# Mutations in a minibinder against cytidine deaminase

The target is cytidine deaminase from Pseudomonadota.

Target sequence: MKPVETNGTRLTADERALVSAAKRARLRAHAHQSQFKVGAAARYGSEIVLGCNVESDSYGLTNCAERTAVFSAHASGVARKGLRMIAVIADSPEPVSPCGACRQVLFEQGGPDLRVIMCNTRGDVRVATLAELLPGGFRLETAPKRRAAATAKPRRATKHGPVHAP

Starting binder sequence: MEEYKREAIDYTVKEYGVSPSEVEIYSVQIEGNNLAIPASIELSEGVYLLLDFIFRRKKGSDRYKLIDVDPFILKN

The predicted pose of the binder on its target:
């Protein structure tokens, strides 16, 4: 049996429940083109949000299980509780890993410490943080934080120096 | 919901010869017309048998009937 890759020696009860939920979600996947069904279960506070991959005839429109769960959490309002951990499962020789796009979305939503529990349908498990899966992950910086206060009028510009009208 | 958790425990005890205290029940999940009651027993240190108990709502009722028990060995 492979050891857990993170500092945990064994999955917690919470993590086992998440694997169970991901396994159930996988059965609902729409993967008629690849036949590769992926299930995901994301923990937001005390809530579990499920996802499964949904393939489109246009592969650019295909959504992975992880993103489906994250999008559903936002649509339902559960996302405000914070993404704490996510489990993914597929029928693969090694525990399935999120793809690069999903790693980036998960990093944005749960940060570098997000625990990712990766499984296959044979019961093999790998656990990692997002930092371990996406070293150097980033979030876009946008316009400066808070609008800068209006500048004092030029003020001090000098008024004209001493005006010496005689 | 307690009655369905009890049913899952009783099944596990009878089927696998464990005591009720060895059966861990996880949170009940409502999934459309189904209730999922995930459970586990520890087979050996770090190896768990996960059991998904799937109950389906009877037509025209607020009662559920067990339709599937899905075992899965998790190798921690």
């Amino acid at each position: 049996m492979k050891p857990v890759e993170t500092n945990g020696t064994r999955l917690t009860a919470d993590e086992r429940a998440l694997v169970s939920a991901a396994k159930r979600a996988r059965l609902r996947a729409h993967a008629h083109q690849s036949q590769f069904k992926v299930g995901a279960a994301a923990r937001y506070g005390s809530e579990i949000v499920l996802g499964c991959n949904v393939e489109s005839d246009s592969y650019g429109l295909t959504n992975c299980a992880e993103r489906t769960a994250v999008f559903s959490a936002h649509a339902s309002g559960v996302a405000r509780k914070g993404l704490r951990m996510i489990a993914v499962i597929a029928d693969s020789p090694e525990p399935v890993s999120p793809c690069g796009a999903c790693r980036q979305v998960l990093f944005e939503q749960g940060g570098p410490d997000l625990r990712v529990i990766m499984c296959n349908t044979r019961g093999d498990v790998r656990v990692a943080t997002l930092a371990e899966l996406l070293p150097g992950g980033f979030r876009l910086e946008t316009a400066p934080k808070r609008r800068a206060a209006a500048t004092a009028k030029p003020r001090r510009a000098t008024k004209h120096g001493p005006v010496h009208a005689p | 919901m307690e009655e369905y958790k009890r049913e899952a425990i009783d099944y596990t005890v009878k089927e696998y010869g464990v005591s009720p205290s060895e059966v861990e029940i996880y949170s009940v999940q409502i999934e459309g017309n189904n209730l999922a009651i995930p459970a586990s027993i520890e087979l050996s240190e770090g190896v768990y048998l996960l059991l998904d108990f799937i109950f389906r709502r009877k037509k025209g009722s607020d009662r559920y009937k067990l339709i599937d028990v899905d075992p899965f060995i998790l190798k921690n």

All structures and outcomes here are computed predictions, not measurements.

## Methionine in place of Tyr26, lysine in place of Leu50

In the starting binder, the first incumbent, loop residue Tyr26 lies against target Ala13, Arg16 and Ala17 and hydrogen-bonds to the arginine. Binder Leu50, on strand 3, also touches Arg16. With both mutations, the binder is predicted to bind far less tightly. No reliable complex emerges; Lys50 may repel Arg16, but the two effects cannot be separated.

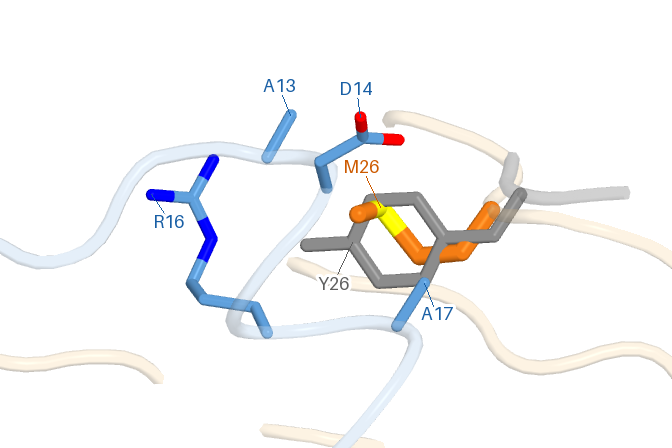
Methionine (orange) in place of binder Tyr26 (gray), overlaid on the earlier pose, with target Ala13, Asp14, Arg16 and Ala17 in blue. Each close-up shows one of several predicted models, with close polar atoms joined by dashes; some don't hold up in repeat predictions, and the text doesn't count them.

## Proline in place of Leu50, isoleucine in place of Lys75

Binder Leu50 contacts target Arg16, while Lys75, on strand 4, hydrogen-bonds to the target backbone at Arg122 and Gly123 and pairs with Asp124. Once both mutations are made, the binder is expected to grip much more loosely than the incumbent. Its placement is uncertain. Proline lacks an amide hydrogen and may disrupt strand 3, and isoleucine cannot form a salt bridge.

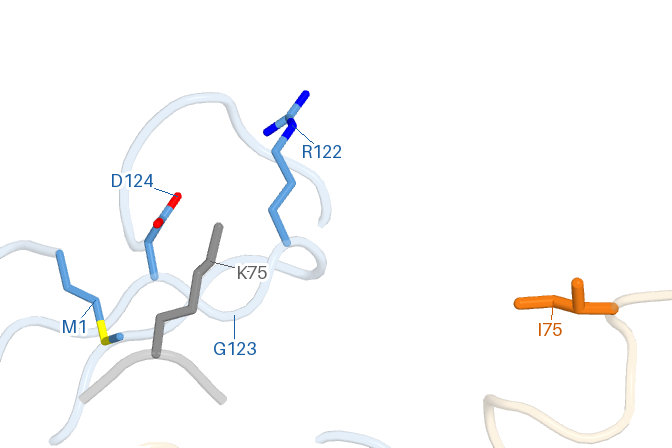
Isoleucine in place of binder Lys75, overlaid on the earlier pose, with target Arg122, Gly123 and Asp124.

## Aspartate in place of both Phe72 and Lys75

On binder strand 4, Phe72 rests against target Lys23, Thr121 and Gly123, and Lys75 engages Arg122, Gly123 and Asp124. Against the incumbent, this variant ranks lower for predicted binding. The binder docks differently, with Asp72 salt-bridged to target Arg28 and Asp75 lacking a stable partner. The original site probably accommodates the two carboxylates poorly.

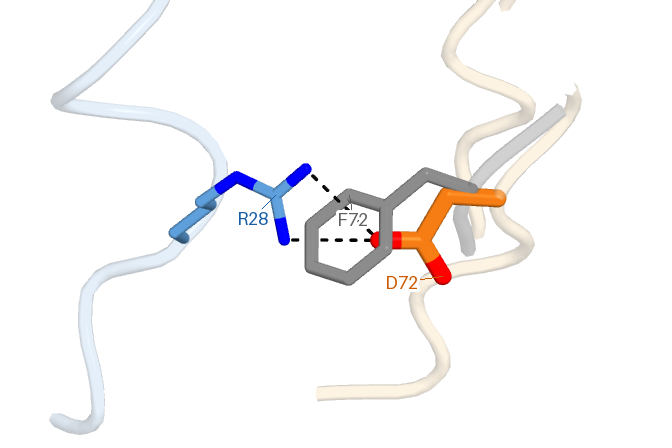
Aspartate in place of binder Phe72 near target Arg28, with the old binder overlaid on the new pose.

## Glycine in place of Glu45, tryptophan in place of Asn76

Binder loop residue Glu45 forms a salt bridge with target Arg10, and the terminal Asn76 grazes target Thr9 and Arg10. Together, the mutations make the modelled binder stick less tightly. Trp76 lies along target Gly8, Thr9 and Arg10, but the salt bridge disappears, as does the bond from binder Lys75 to target Arg122. The added packing apparently cannot offset these losses.

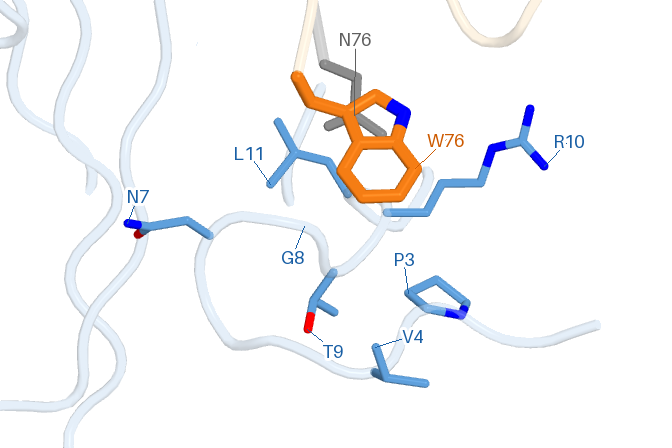
Tryptophan in place of binder Asn76, with target residues including Gly8, Thr9 and Arg10.

## Methionine in place of Gln29, glutamate in place of Ile73

Binder Gln29, on strand 1, only brushes target Arg24 and Ile48; Ile73, on strand 4, scarcely reaches target Arg122 and Gly123. The predicted outcome is a gain of affinity, and the variant becomes the incumbent.

Met29 settles against target Ile48 and Leu50, whereas Glu73 stays peripheral. Covering this hydrophobic patch is the likelier cause, although neither mutation is tested alone. Elsewhere, binder Tyr26 releases target Arg16 and Ala17, while binder Glu24, Pro38 and Ser40 gain contacts with Ala13, Ala17 and Arg16, respectively.

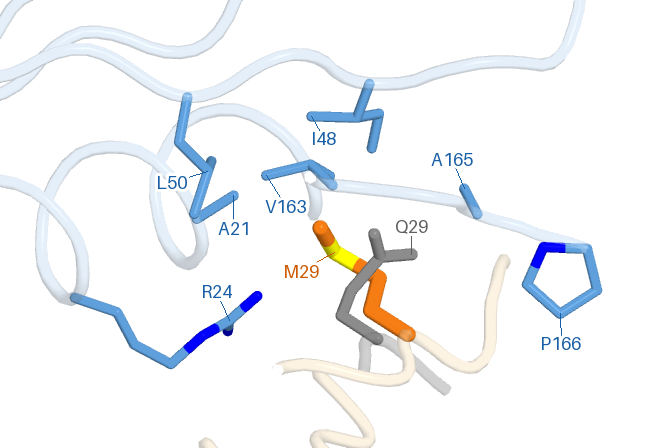
Methionine in place of binder Gln29, with target residues including Ala21, Arg24, Ile48 and Leu50.

## Lysine in place of Glu15

Glu15, in the binder's helix, has no persistent target contact. The lysine variant shows reduced predicted binding. Lys15 has no partner either, though binder Tyr26 resumes its earlier contacts and Glu24, Pro38 and Asn76 lose some. The contacts offer no direct explanation; added positive charge may be unfavorable toward an arginine-rich site.

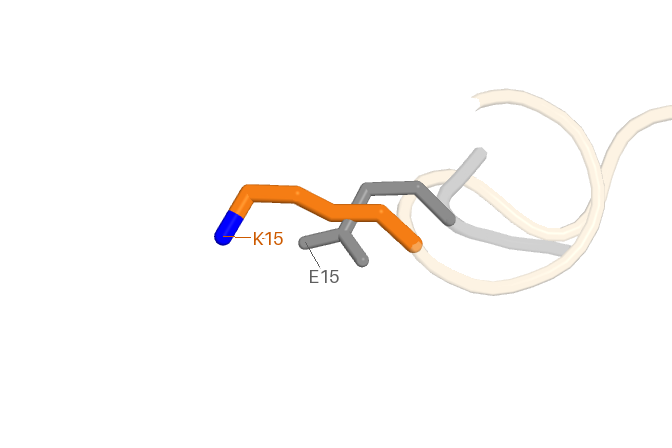
Lysine in place of binder Glu15, with no target residue close enough to draw.

## Aspartate in place of Glu31, tyrosine in place of Asp70

Binder Glu31, on strand 1, forms salt bridges with target Arg24 and Arg28, and Asp70, on strand 4, pairs with target Lys23. With both mutations, predicted binding is far weaker. No dependable pose is found. Aspartate may be too short to reach both arginines, and tyrosine removes the charge facing Lys23.

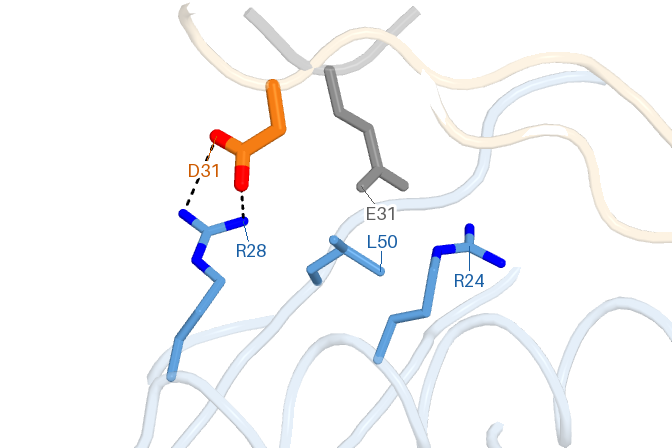
Aspartate in place of binder Glu31, with target Arg24, Arg28 and Leu50.

## Threonine in place of Tyr48, leucine in place of Asp52

On binder strand 3, Tyr48 hydrogen-bonds to target Arg10 and Arg16, and Asp52 pairs with target Arg24. Once both are replaced, the expected grip is much looser than the incumbent's. Thr48 hardly reaches Arg16, and Leu52 touches target Ser20 and Arg24 without offering a countercharge. Either loss of polar interactions could be responsible.

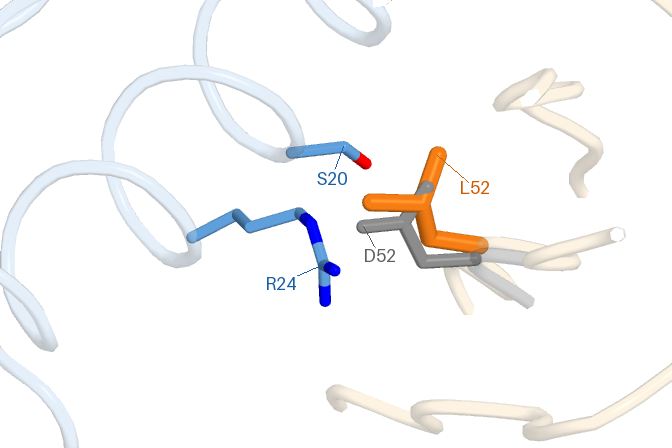
Leucine in place of binder Asp52, with target Ser20 and Arg24.

## Isoleucine in place of Glu31

Binder Glu31, the partner of target Arg24 and Arg28, now changes alone. The variant ranks far below the incumbent for predicted binding. Ile31 touches both arginines and target Leu50, but the salt bridges are gone and binder Met29 leaves target Ile48. Nonpolar contact appears to be a poor substitute for charge pairing here.

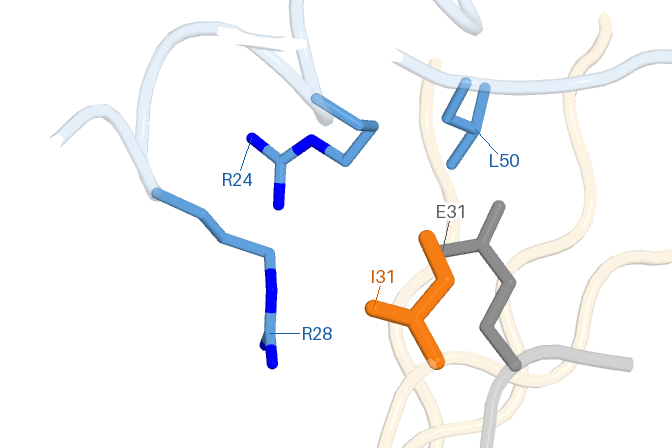
Isoleucine in place of binder Glu31, with target Arg24, Arg28 and Leu50.

## Valine in place of Ile30

Ile30, on binder strand 1, makes no lasting target contact. Valine leaves the modelled binder sticking about as before, and the incumbent is retained. Val30 also lacks contacts. Side chains alternate direction along a strand, so this one probably faces away from the target.

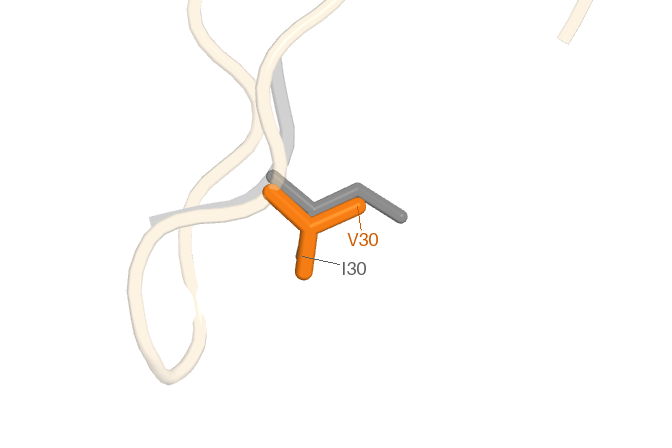
Valine in place of binder Ile30, with no target residue close enough to draw.

## Glutamate in place of Asp52, aspartate in place of Glu73

Binder Asp52 pairs with target Arg24, while Glu73 skims target Arg122 and Gly123. The predicted outcome is a large loss of affinity. Both new residues keep these contacts, leaving the size of the loss unexplained. The longer Glu52 may displace the sheet, since binder Glu24, Met29 and Pro38 all lose packing.

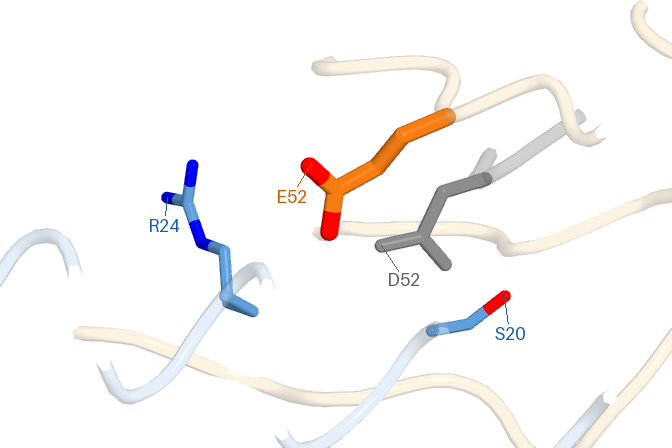
Glutamate in place of binder Asp52, with target Ser20 and Arg24.

## Serine in place of Lys75

In the incumbent, Lys75 hydrogen-bonds to the target backbone at Arg122 and Gly123. The serine variant shows reduced computed binding. Ser75 keeps the main-chain bond to Gly123 but loses the bond to Arg122. A long, basic side chain may better suit this site beside target Asp124.

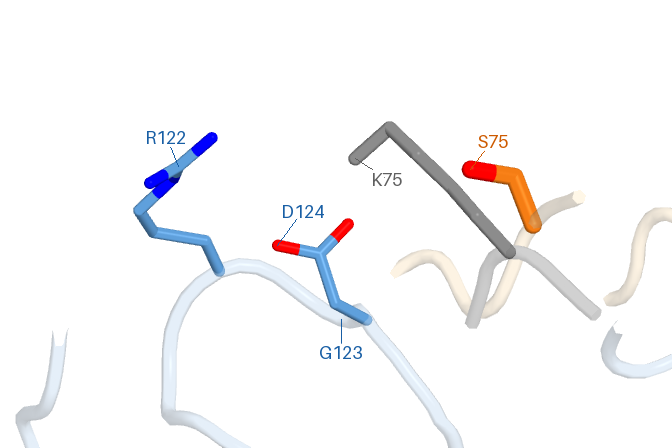
Serine in place of binder Lys75, with target Arg122, Gly123 and Asp124.

## Proline in place of Met29

Binder Met29 covers target Ile48 and Leu50. With proline, the binder is predicted to bind far less tightly. Pro29 retains only target Leu50, and binder Glu24 and Pro38 lose packing. Proline probably both covers the patch poorly and distorts strand 1.

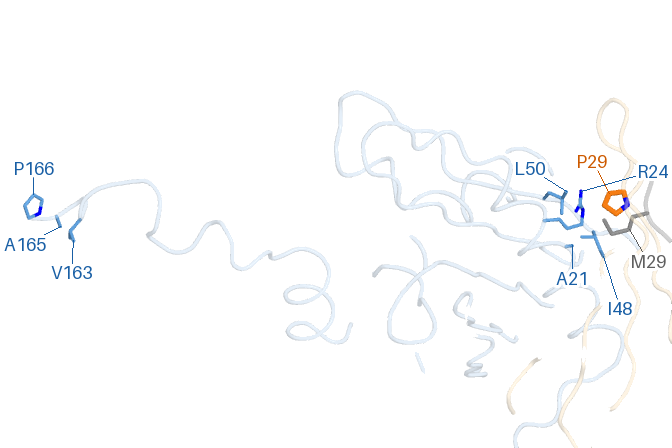
Proline in place of binder Met29, with target residues including Ala21, Arg24, Ile48 and Leu50.

## Aspartate in place of Glu24

Binder loop residue Glu24 touches target Ala13 and forms a salt bridge with Arg16. Once it is shortened to aspartate, the binder is expected to grip more tightly, and this variant becomes the incumbent.

Asp24 preserves both interactions. Binder Ser40 now also leans on Arg16, and binder Tyr48 gains packing and a backbone hydrogen bond at target Leu11. The shorter acid may let its neighbors approach more closely without sacrificing charge.

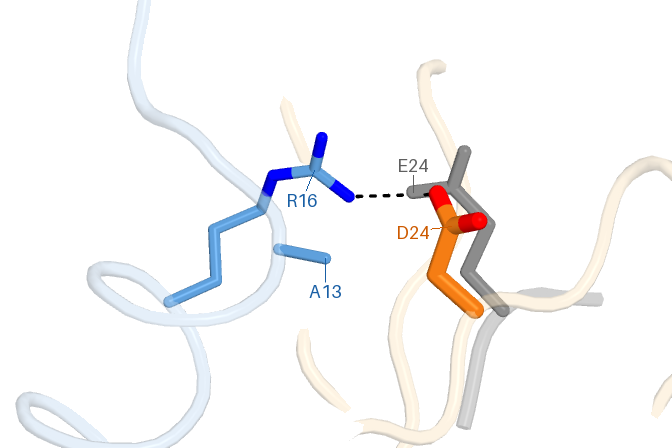
Aspartate in place of binder Glu24, with target Ala13 and Arg16.

## Glutamine in place of Met29, asparagine in place of Asp68

Binder Met29 now contacts target Ala21, Ile48 and Leu50, while Asp68, on strand 4, has no regular partner. The variant ranks below the incumbent for predicted binding. Gln29 merely grazes target Arg24 and Ile48, and Asn68 remains unengaged. Uncovering the hydrophobic patch is the likely cost, although the lost charge could contribute.

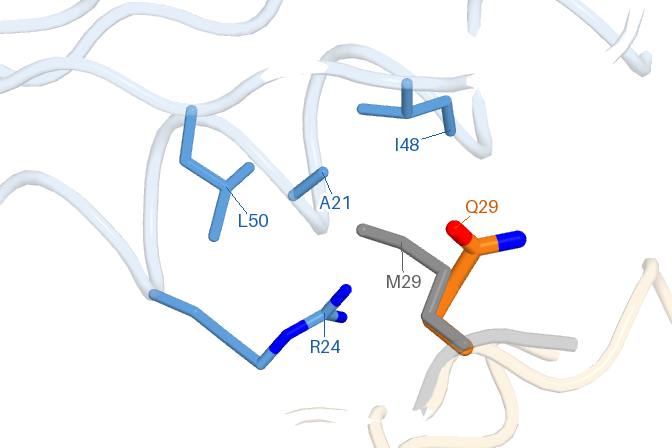
Glutamine in place of binder Met29, with target Ala21, Arg24, Ile48 and Leu50.

## Valine in place of Tyr26, arginine in place of Lys75

Binder Tyr26 now lies against target Ala13, Asp14 and Arg43, and Lys75 bonds to target Arg122 and Gly123. These mutations make the modelled binder stick more tightly, and both are carried forward.

Val26 keeps Ala13 and Asp14. Arg75 forms main-chain hydrogen bonds with target Gly123 and Val125, and binder Asn76 also reaches Val125. Extended backbone pairing may help, as may a compact residue against the target helix, but neither mutation can be credited separately.

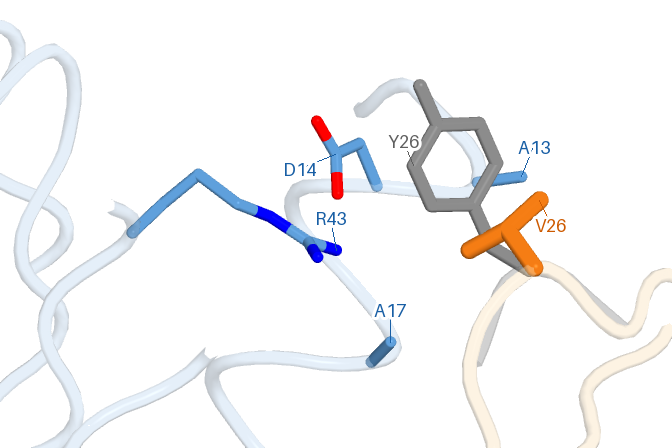
Valine in place of binder Tyr26, with target Ala13, Asp14, Ala17 and Arg43.

## Glutamine in place of Leu50, glutamate in place of Asp52

Binder Leu50 rests on target Arg16 and Val19, while Asp52 touches target Ser20 and pairs with Arg24. The predicted outcome is a loss of affinity. Gln50 hydrogen-bonds to Ser20 and the Arg16 backbone but leaves Val19; Glu52 keeps the salt bridge. The new bonds may not repay the cost of burying a polar group, and glutamate may again be too long.

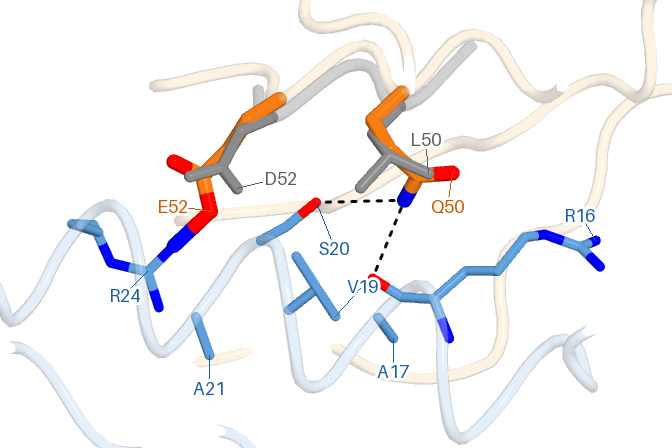
Glutamine and glutamate in place of binder Leu50 and Asp52, with target residues including Arg16, Val19, Ser20 and Arg24.

## Lysine in place of Val26, methionine in place of Glu31

Binder Val26 contacts target Ala13 and Asp14, and Glu31 bridges target Arg24 and Arg28. The variant shows reduced predicted binding. Lys26 keeps the valine's contacts, while Met31 lies against target Arg24 and Leu50 without salt bridges. Their loss is the probable cause, as with Ile31, though lysine may contribute.

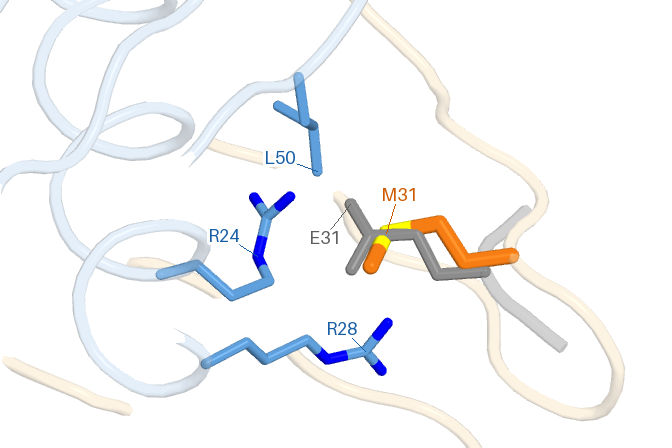
Methionine in place of binder Glu31, with target Arg24, Arg28 and Leu50.

## The best design and the target's preferences

Best binder sequence: MEEYKREAIDYTVKEYGVSPSEVDIVSVMIEGNNLAIPASIELSEGVYLLLDFIFRRKKGSDRYKLIDVDPFELRN

This design carries Asp24, Val26, Met29, Glu73 and Arg75. It is predicted to bind far better than the starting binder, through a confidently modelled interface.

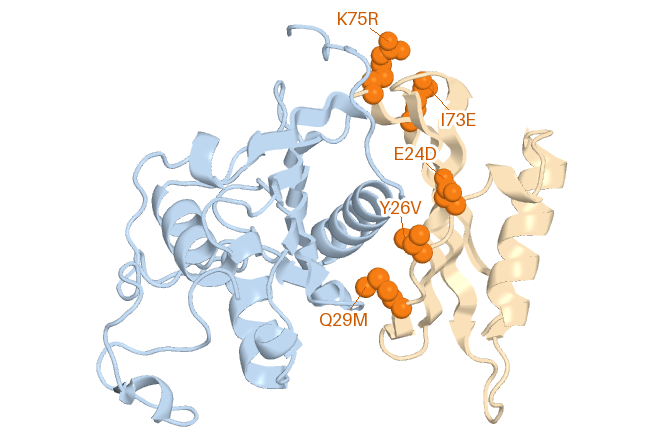
The final complex, with the target pale blue, the binder pale orange and side chains that differ from the start as orange spheres.

The predictions favor a binder sheet that presents acids to the target's basic helix: binder Asp24 to target Arg16, Glu31 to Arg24 and Arg28, Asp52 to Arg24, and Asp70 to Lys23. Length appears to matter alongside charge. Aspartate outperforms glutamate at position 24, and paired mutations suggest aspartate at 52 but glutamate at 31.

Nonpolar side chains are favored where the target offers nonpolar surface. Binder Met29 covers target Ala21, Ile48 and Leu50, while binder Leu50, Phe72 and Leu74 gather around target Val19. Binder Tyr48 combines packing with a hydrogen bond at target Leu11, and a small valine suffices at position 26. Position 75 pairs with the target backbone at Gly123 and Val125 and fares best when long and basic.

The predictions disfavor proline in the contacting strands, hydrophobic replacements for salt-bridging acids, and polar or charged replacements for the packing residues, even when these create new contacts.